The target is a bacterial magnesium transporter, or possibly one domain of it: MEYDIRQLVQREPAELAAFLNELINRDFGGLIRLLYRLDISETKLRSILADLPQEDAGVLIASLILEREAQKQKSREEFKQSGEIPEDERW

Our starting binder is a nanobody of 116 residues: QLQLVESGGGLVQAGGSLRLSCTASGSASAMGWFRQGPGKEREFVAVIRLIVQTEYYVDSVKGRFTISRDNAKNTLYLQMNSLKSEDTAVYYCAAWDSDIDGNIYWGKGTRVTVSS

Computed backbone of the complex, before any changes:
Amino acid sequence: MEYDIRQLVQREPAELAAFLNELINRDFGGLIRLLYRLDISETKLRSILADLPQEDAGVLIASLILEREAQKQKSREEFKQSGEIPEDERW
Amino acid sequence: QLQLVESGGGLVQAGGSLRLSCTASGSASAMGWFRQGPGKEREFVAVIRLIVQTEYYVDSVKGRFTISRDNAKNTLYLQMNSLKSEDTAVYYCAAWDSDIDGNIYWGKGTRVTVSS
């Protein structure tokens, strides 16, 4: 299933973390694809799941999503001001 | 390889306060605190996110604990107020990046004991 990153990052952090914990069980493939769109690898996801109880993994995954989306937004704003294409936006 | 050294743990009476510190050997985009109580699994306590500039806490510590960071010193803090016996645990500092292949880095932990 494809998820809307813009809607996800607008949720309350606790709600986002709980949703991500559900995805680990109910749609792991969808979670992998979601993270891949943010340049977060399946290897990183599996490392988090290996190190933490599942209910806490959602907190770290939420942090990755929020920080990565914020980074991409900053890169877009820098492009508008400078005219240079940010490295992570070259598609 | 990022190294994390915690300090500030100790024995404190219920209702008391402690401040934990975690000095990092380098920078990370997110840092946080986890804890492991006697006979329990490690659990999340708090996280600070540097890019979005937000903090998030587990419900049981909201209003009592404050996470903060001094970026110039690469030092993470956890101010713990109104401590309860249920806060007794080894507290671990953790750091992780949004980097595709980055690891989660853990400190060795600092022990906090809250007596009644």
């Amino acid at each position: 299933m494809e998820y809307d990153i813009r809607q996800l990052v607008q949720r309350e952090p606790a709600e986002l973390a709980a949703f991500l914990n559900e995805l680990i069980n109910r749609d792991f493939g969808g979670l992998i694809r979601l993270l891949y769109r943010l340049d977060i690898s399946e290897t990183k996801l599996r490392s988090i799941l290996a190190d933490l109880p599942q209910e806490d993994a959602g907190v770290l995954i939420a942090s990755l999503i929020l920080e990565r989306e914020a980074q991409k937004q900053k890169s877009r704003e820098e492009f508008k001001q400078s005219g240079e294409i940010p490295e992570d936006e070259r598609w | 390889q990022l190294q994390l050294v915690e300090s500030g743990g100790g024995l404190v009476q219920a209702g008391g306060s402690l401040r934990l510190s975690c000095t990092a050997s380098g920078s990370a985009s997110a840092m946080g605190w986890f804890r492991q109580g006697p006979g329990k699994e490690r659990e999340f306590v708090a996280v600070i996110r540097l890019i979005v500039q937000t903090e998030y806490y587990v419900d049981s510590v909201k209003g009592r604990f404050t996470i903060s960071r001094d970026n110039a010193k690469n030092t993470l803090y956890l101010q713990m107020n109104s401590l309860k016996s249920e806060d007794t645990a080894v507290y671990y500092c953790a750091a992780w990046d949004s980097d595709i292949d980055g690891n989660i880095y853990w400190g060795k932990g600092t022990r906090v004991t809250v007596s009644s």

The site is largely helical. The target offers a hydrophobic patch around Ile48, Leu52, Leu60 and Leu64, flanked by Lys44 and Glu67. Numbering runs sequentially along each chain, without an antibody scheme. Every structure and outcome we discuss is computed, and nothing has been measured in a lab.

## Round 1

With Arg49Ala/Val52Ala, the binder is expected to bind more tightly. Position 49 gives up its hydrogen bond to target Ser63 but stays against Glu67, while Ala52 keeps its contact with target Leu66 and its backbone hydrogen bond to Glu67. Binder Tyr56 gains hydrogen bonds to the target backbone at Val59 and Ser63. Smaller side chains may let this face settle against the helix, though we cannot credit either alone. The pair becomes the current lead.

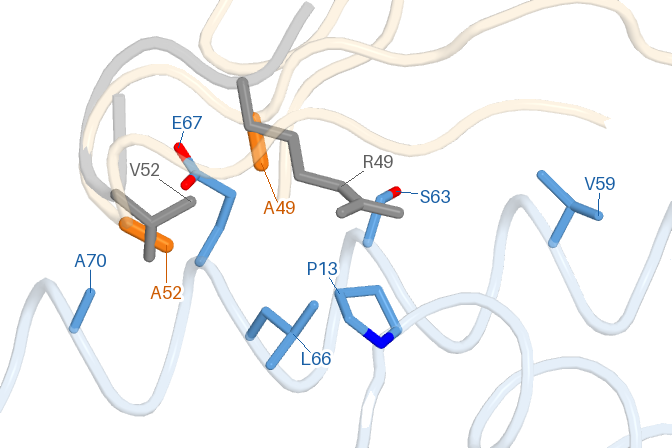
Arg49Ala/Val52Ala, with old side chains in gray, new ones in orange, and target residues including Ser63, Leu66 and Glu67 in blue. The close-ups each come from a single predicted structure, whose polar contacts are dashed; some don't hold up in repeat predictions, and the text doesn't count them.

## Round 2

The predicted effect of Gly102Pro on binding is positive. The glycine made a backbone hydrogen bond to target Lys44. Proline makes one to Ser47 instead and rests against Thr43, while binder Asp101 takes over the bond to Lys44. Proline restricts the backbone, which may hold this loop in a useful shape. We carry it forward.

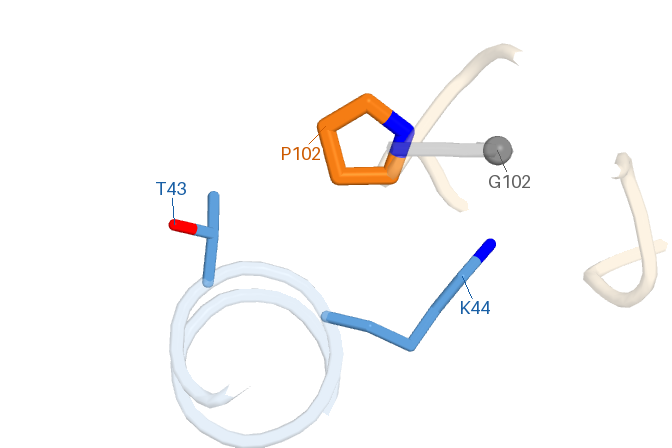
Gly102Pro beside target Thr43 and Lys44.

## Round 3

It would seem that Leu50Ile leaves predicted affinity about where it was. Both residues reach target Glu67 through a backbone hydrogen bond, which probably depends little on where the side chain branches. The current lead keeps Leu50.

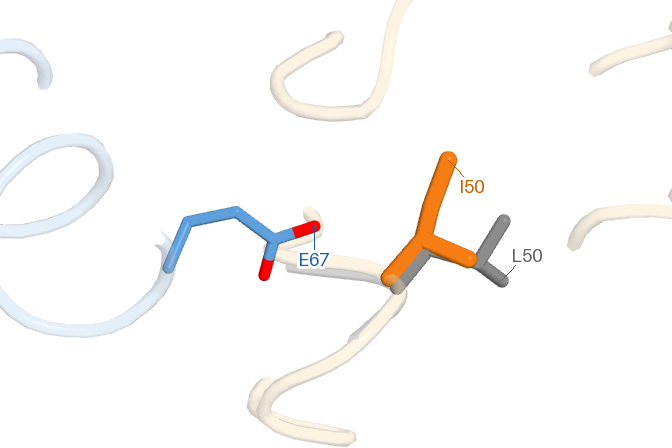
Leu50Ile beside target Glu67.

## Round 4

With Ala52Ile, the binder is expected to bind far less tightly. Isoleucine retains alanine's contacts and adds packing against target Glu67. However, binder Leu50 loses its backbone hydrogen bond to that glutamate, and binder Tyr56 loses its bond to target Ser63. The extra bulk seems to disturb its neighbours, so we keep alanine.

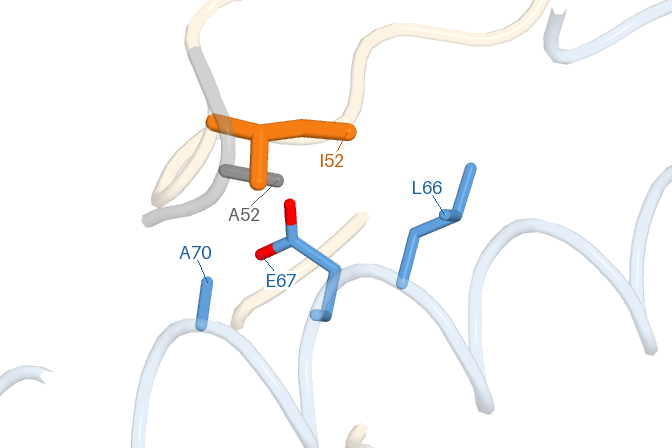
Ala52Ile with target Leu66, Glu67 and Ala70.

## Round 5

The modelled effect of Ile51Tyr/Asn103Glu on binding is strongly negative. Tyrosine preserves isoleucine's contacts with target Glu67, Ala70 and Gln71 and extends to Lys74, while position 103 only grazes the target before and after. Elsewhere, binder Tyr56 loses its hydrogen bond to target Val59. These small shifts do not explain so large a drop, and neither substitution is kept.

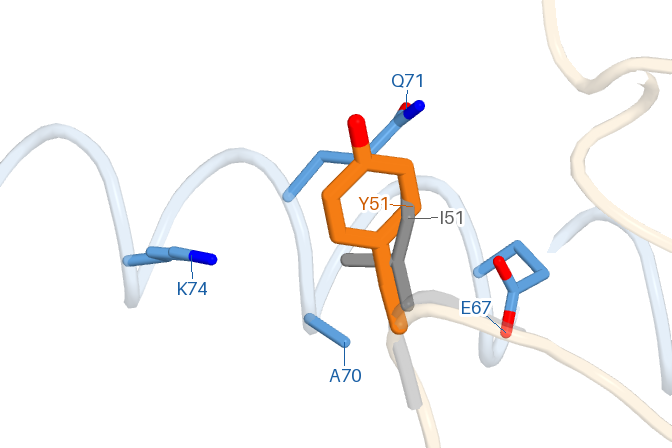
Ile51Tyr with target Glu67, Ala70, Gln71 and Lys74.

## Round 6

Ser29Arg/Ala52Lys appears to leave predicted affinity much lower. Ser29 lay at the fringe of target Glu67, and Ala52 sat against Leu66, but the new complex is too uncertain for us to read its contacts. A long lysine at 52 would fit the crowding suggested by isoleucine, although the arginine could also be responsible. The current lead stands.

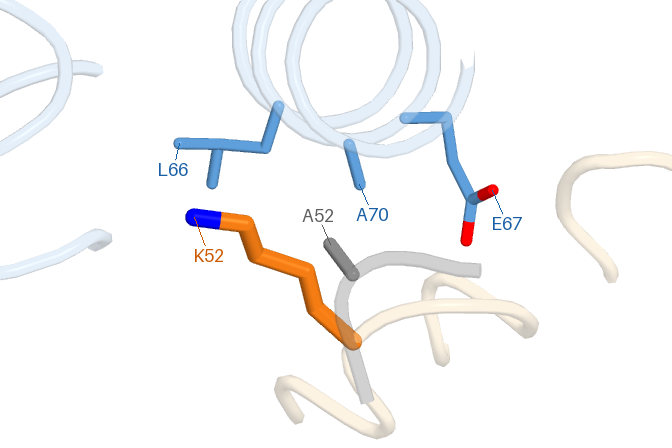
Ala52Lys with target Leu66, Glu67 and Ala70.

## Round 7

With Ser29Asp, we expect weaker binding. Where serine hardly reached the target, aspartate hydrogen bonds to its Gln71 but also presses a negative charge against its Glu67. Repulsion plausibly outweighs the new bond, and binder Tyr56 loses its hydrogen bonds to the target backbone as well. Serine stays.

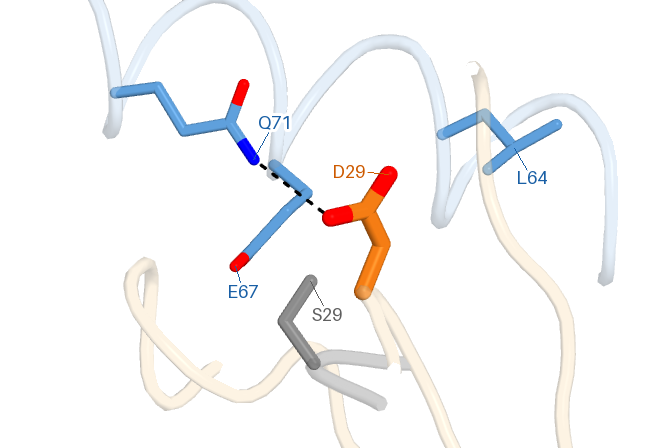
Ser29Asp near target Leu64, Glu67 and Gln71.

## Round 8

The computed effect of Trp96Val on binding is sharply negative. Tryptophan covered target Leu60, Ser63 and Leu64 and hydrogen bonded to Ser63. Valine touches the leucines and Lys44 but no longer reaches Ser63, and binder Phe34 comes away from target Leu60. In this setting, the smaller residue probably leaves the hydrophobic patch poorly covered. The current lead retains tryptophan.

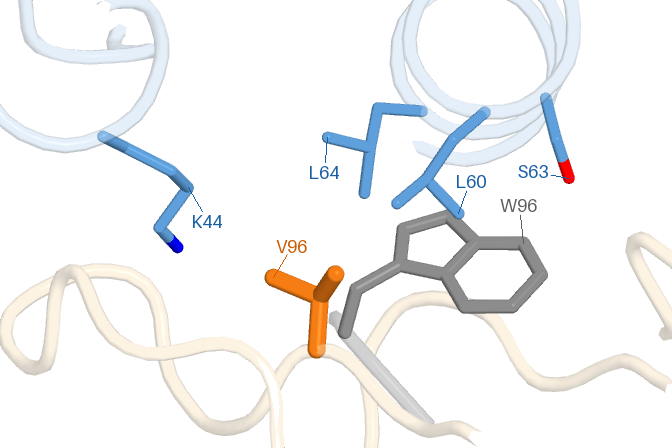
Trp96Val with target Lys44, Leu60, Ser63 and Leu64.

## Round 9

It would seem that Trp96Met/Pro102Asp/Ile104Pro leaves modelled affinity far lower. Methionine lies against target Ile48, Leu60 and Leu64 but lacks tryptophan's bond to Ser63. Asp102 loses proline's hold on target Thr43 and Ser47, and Pro104 keeps target Ile48 while letting go of Asp51 and Leu60. Each position gives something up, so we cannot assign the blame, and we keep none of them.

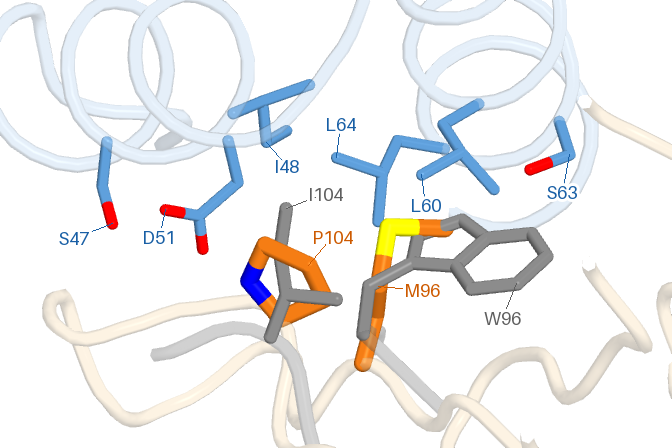
Trp96Met/Ile104Pro with target residues including Ile48, Asp51, Leu60 and Leu64.

## Round 10

With Tyr56Asn/Ile104Phe, the binder is expected to bind less tightly. Asparagine touches target Pro13 and Ala14 but lacks tyrosine's hydrogen bonds to Val59 and Ser63. Phenylalanine stays on target Ile48 and Leu60 and trades Asp51 for Lys44, while binder Asp101 and Pro102 lose their backbone hydrogen bonds. Either lost reach at 56 or a displaced loop could account for this. The current lead is unchanged.

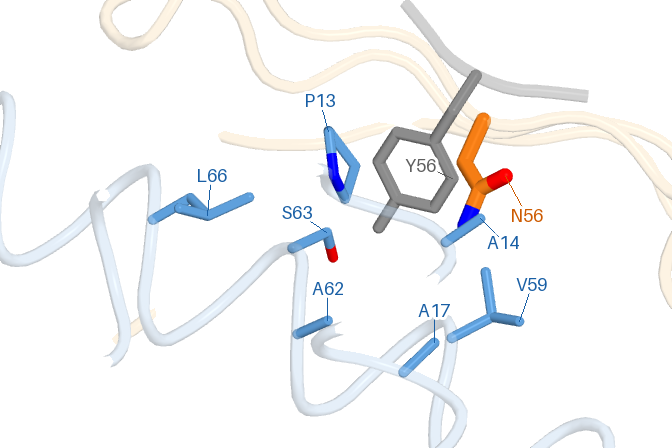
Tyr56Asn with target residues including Pro13, Ala14, Val59 and Ser63.

## Round 11

The predicted effect of Leu50Val/Trp96Val/Ser98Leu on binding is strongly positive. Ser98 merely brushed target Lys44, whereas leucine nestles among Ile40, Leu64, Glu67 and Arg68. Next door, binder Asp99 gains a salt bridge to target Arg68. Val50 keeps the backbone bond to target Glu67, and Val96 again exchanges target Ser63 for Lys44.

Remember that Trp96Val alone was very costly, so its companions matter. Leu98 is the likeliest source of the gain, since it covers new surface, but we have not seen it in isolation. All three substitutions enter the current lead.

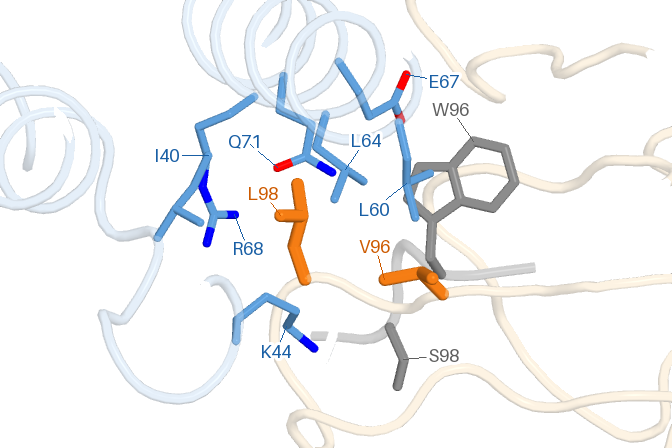
Trp96Val/Ser98Leu with target residues including Ile40, Lys44, Leu64 and Arg68.

## Round 12

Ala49Arg/Asn103Ser seems to leave computed affinity lower. Alanine touched only target Glu67, and the restored arginine adds Leu66 and a hydrogen bond to Ser63. Position 103 remains peripheral. Meanwhile, binder Thr54 and Val96 lose contact with target Leu66 and Leu60, respectively. As in round 1, a small residue at 49 may fit better, though neither round tests it alone. We discard the pair.

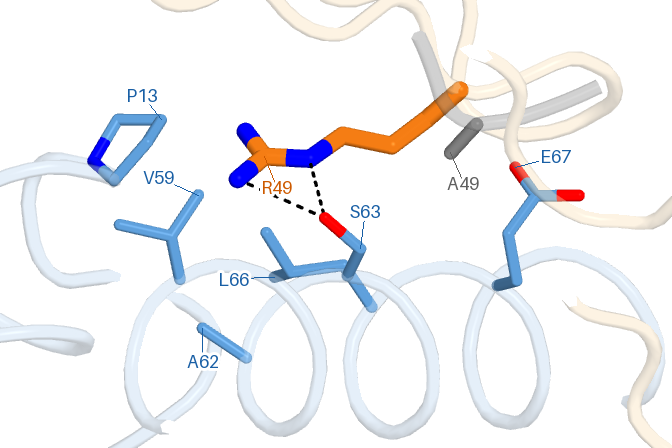
Ala49Arg with target residues including Ser63, Leu66 and Glu67.

## Round 13

With Tyr56Trp/Ile104Arg, binding is expected to be much weaker. Tryptophan reaches target Ala17 and Ala62 but loses the hydrogen bond that tyrosine now makes to the backbone of Pro13. Arginine forms a salt bridge with target Asp51 while abandoning Ile48 and Leu60. A charge pair may be poor compensation for hydrophobic packing, but either substitution could be at fault, and neither is kept.

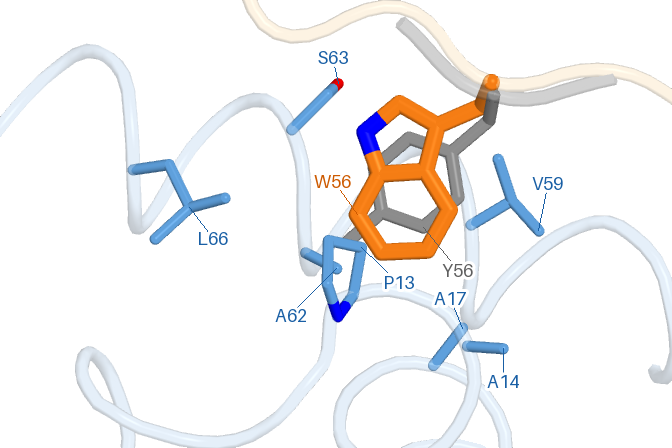
Tyr56Trp with target residues including Pro13, Ala17, Val59 and Ala62.

## Round 14

The modelled effect of Ile104Gly on binding is negative. Isoleucine spanned target Ile48, Asp51, Leu52 and Leu60, whereas glycine makes no lasting contact. Binder Val96 and Trp106 also slip off target Leu60 and Leu52, respectively. This suggests that Ile104 both covers the patch and supports its neighbours, and it stays in the current lead.

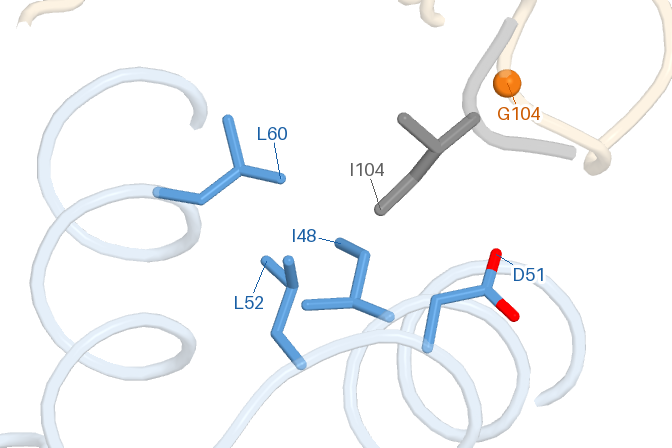
Ile104Gly with target Ile48, Asp51, Leu52 and Leu60.

## Round 15

It would seem that Val96Asp leaves predicted affinity roughly unchanged. Aspartate gives up valine's contacts with target Leu60 and Leu64 and forms a salt bridge with Lys44. These changes may cancel, perhaps helped by binder Leu98 still covering target Leu64. The current lead keeps valine.

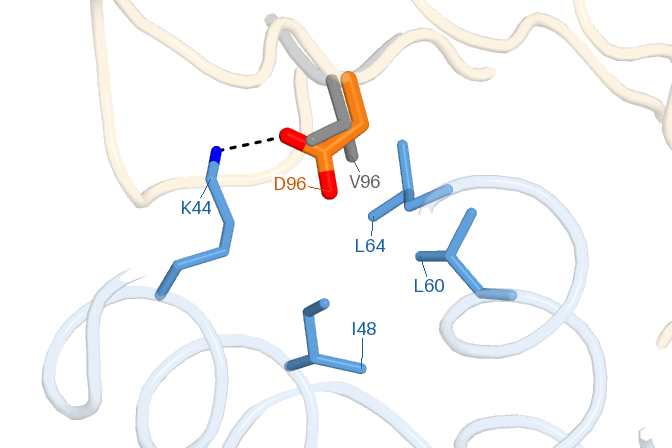
Val96Asp with target Lys44, Ile48, Leu60 and Leu64.

## Round 16

With Ala30Ser/Ala52Phe, the binder is expected to bind far less tightly. Position 30 goes from glancing contact to a hydrogen bond with target Ser63. Phenylalanine adds target Ala70 to alanine's contacts, while binder Ala49 loses its packing against target Glu67. Bulk at 52 again looks suspect, although the serine may contribute. Both alanines stay.

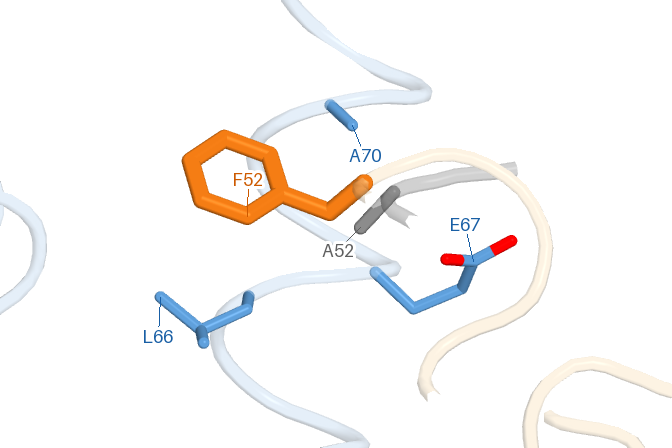
Ala52Phe with target Leu66, Glu67 and Ala70.

## Round 17

The computed effect of Ser29Tyr/Leu98Asn on binding is strongly negative. Tyrosine reaches much further than serine, lying against target Leu64 and Glu67 and hydrogen bonding to Arg68 and Gln71. Asparagine, however, holds none of leucine's contacts. Binder Asp99 loses its salt bridge, and binder Asp97 and Asp101 lose their backbone bonds to target Lys44. This fits Leu98 anchoring the loop, though tyrosine could also be displacing it. We keep neither substitution.

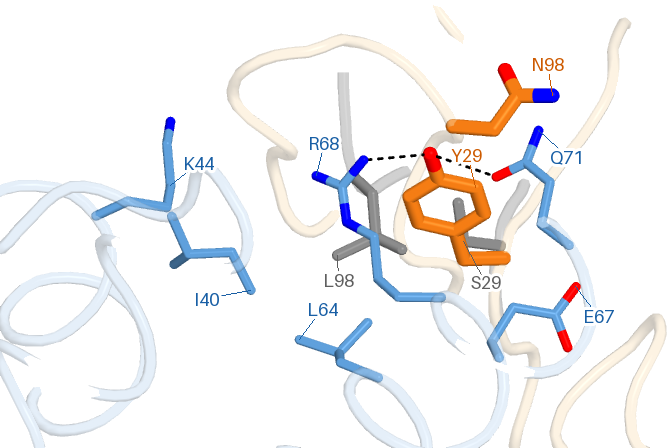
Ser29Tyr/Leu98Asn with target residues including Ile40, Leu64, Arg68 and Gln71.

## What this target wants

The best design comes from round 11 and is predicted to bind far more tightly than the start, with a confidently modelled interface. It carries Arg49Ala/Leu50Val/Val52Ala/Trp96Val/Ser98Leu/Gly102Pro.

Here is its sequence: QLQLVESGGGLVQAGGSLRLSCTASGSASAMGWFRQGPGKEREFVAVIAVIAQTEYYVDSVKGRFTISRDNAKNTLYLQMNSLKSEDTAVYYCAAVDLDIDPNIYWGKGTRVTVSS

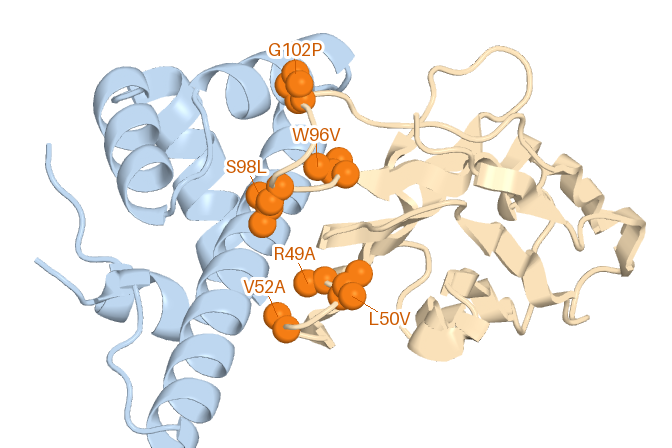
The final complex, with the target in pale blue, the binder in pale orange, and the substituted side chains as orange spheres.

The predictions favor aliphatic side chains over the target's hydrophobic surface, with binder Leu98 against target Ile40 and Leu64, and binder Ile104 across target Ile48, Leu52 and Leu60. Between those two positions they favor proline at 102, in a loop that holds target Lys44 and Ser47 by backbone hydrogen bonds and Arg68 by a salt bridge from binder Asp99. Position 96 depends on its surroundings. Tryptophan is strongly preferred to valine before Val50 and Leu98 arrive, and afterwards valine and aspartate serve about equally.

Along target Leu66 and Glu67, the predictions favor alanine at binder position 52, and probably at 49, with backbone hydrogen bonds from positions 50 to 52 and an aliphatic residue at 50. Binder Phe34, Phe44, Tyr56 and Trp106 supply aromatic contacts, though none was tested alone.

What we should avoid, on these predictions, is bulk at 52, a negative charge at 29 beside target Glu67, and the loss of hydrophobic side chains at 104 and probably 98. An added hydrogen bond or salt bridge often comes with weaker predicted binding here, so each new contact has to be weighed against what its neighbours lose.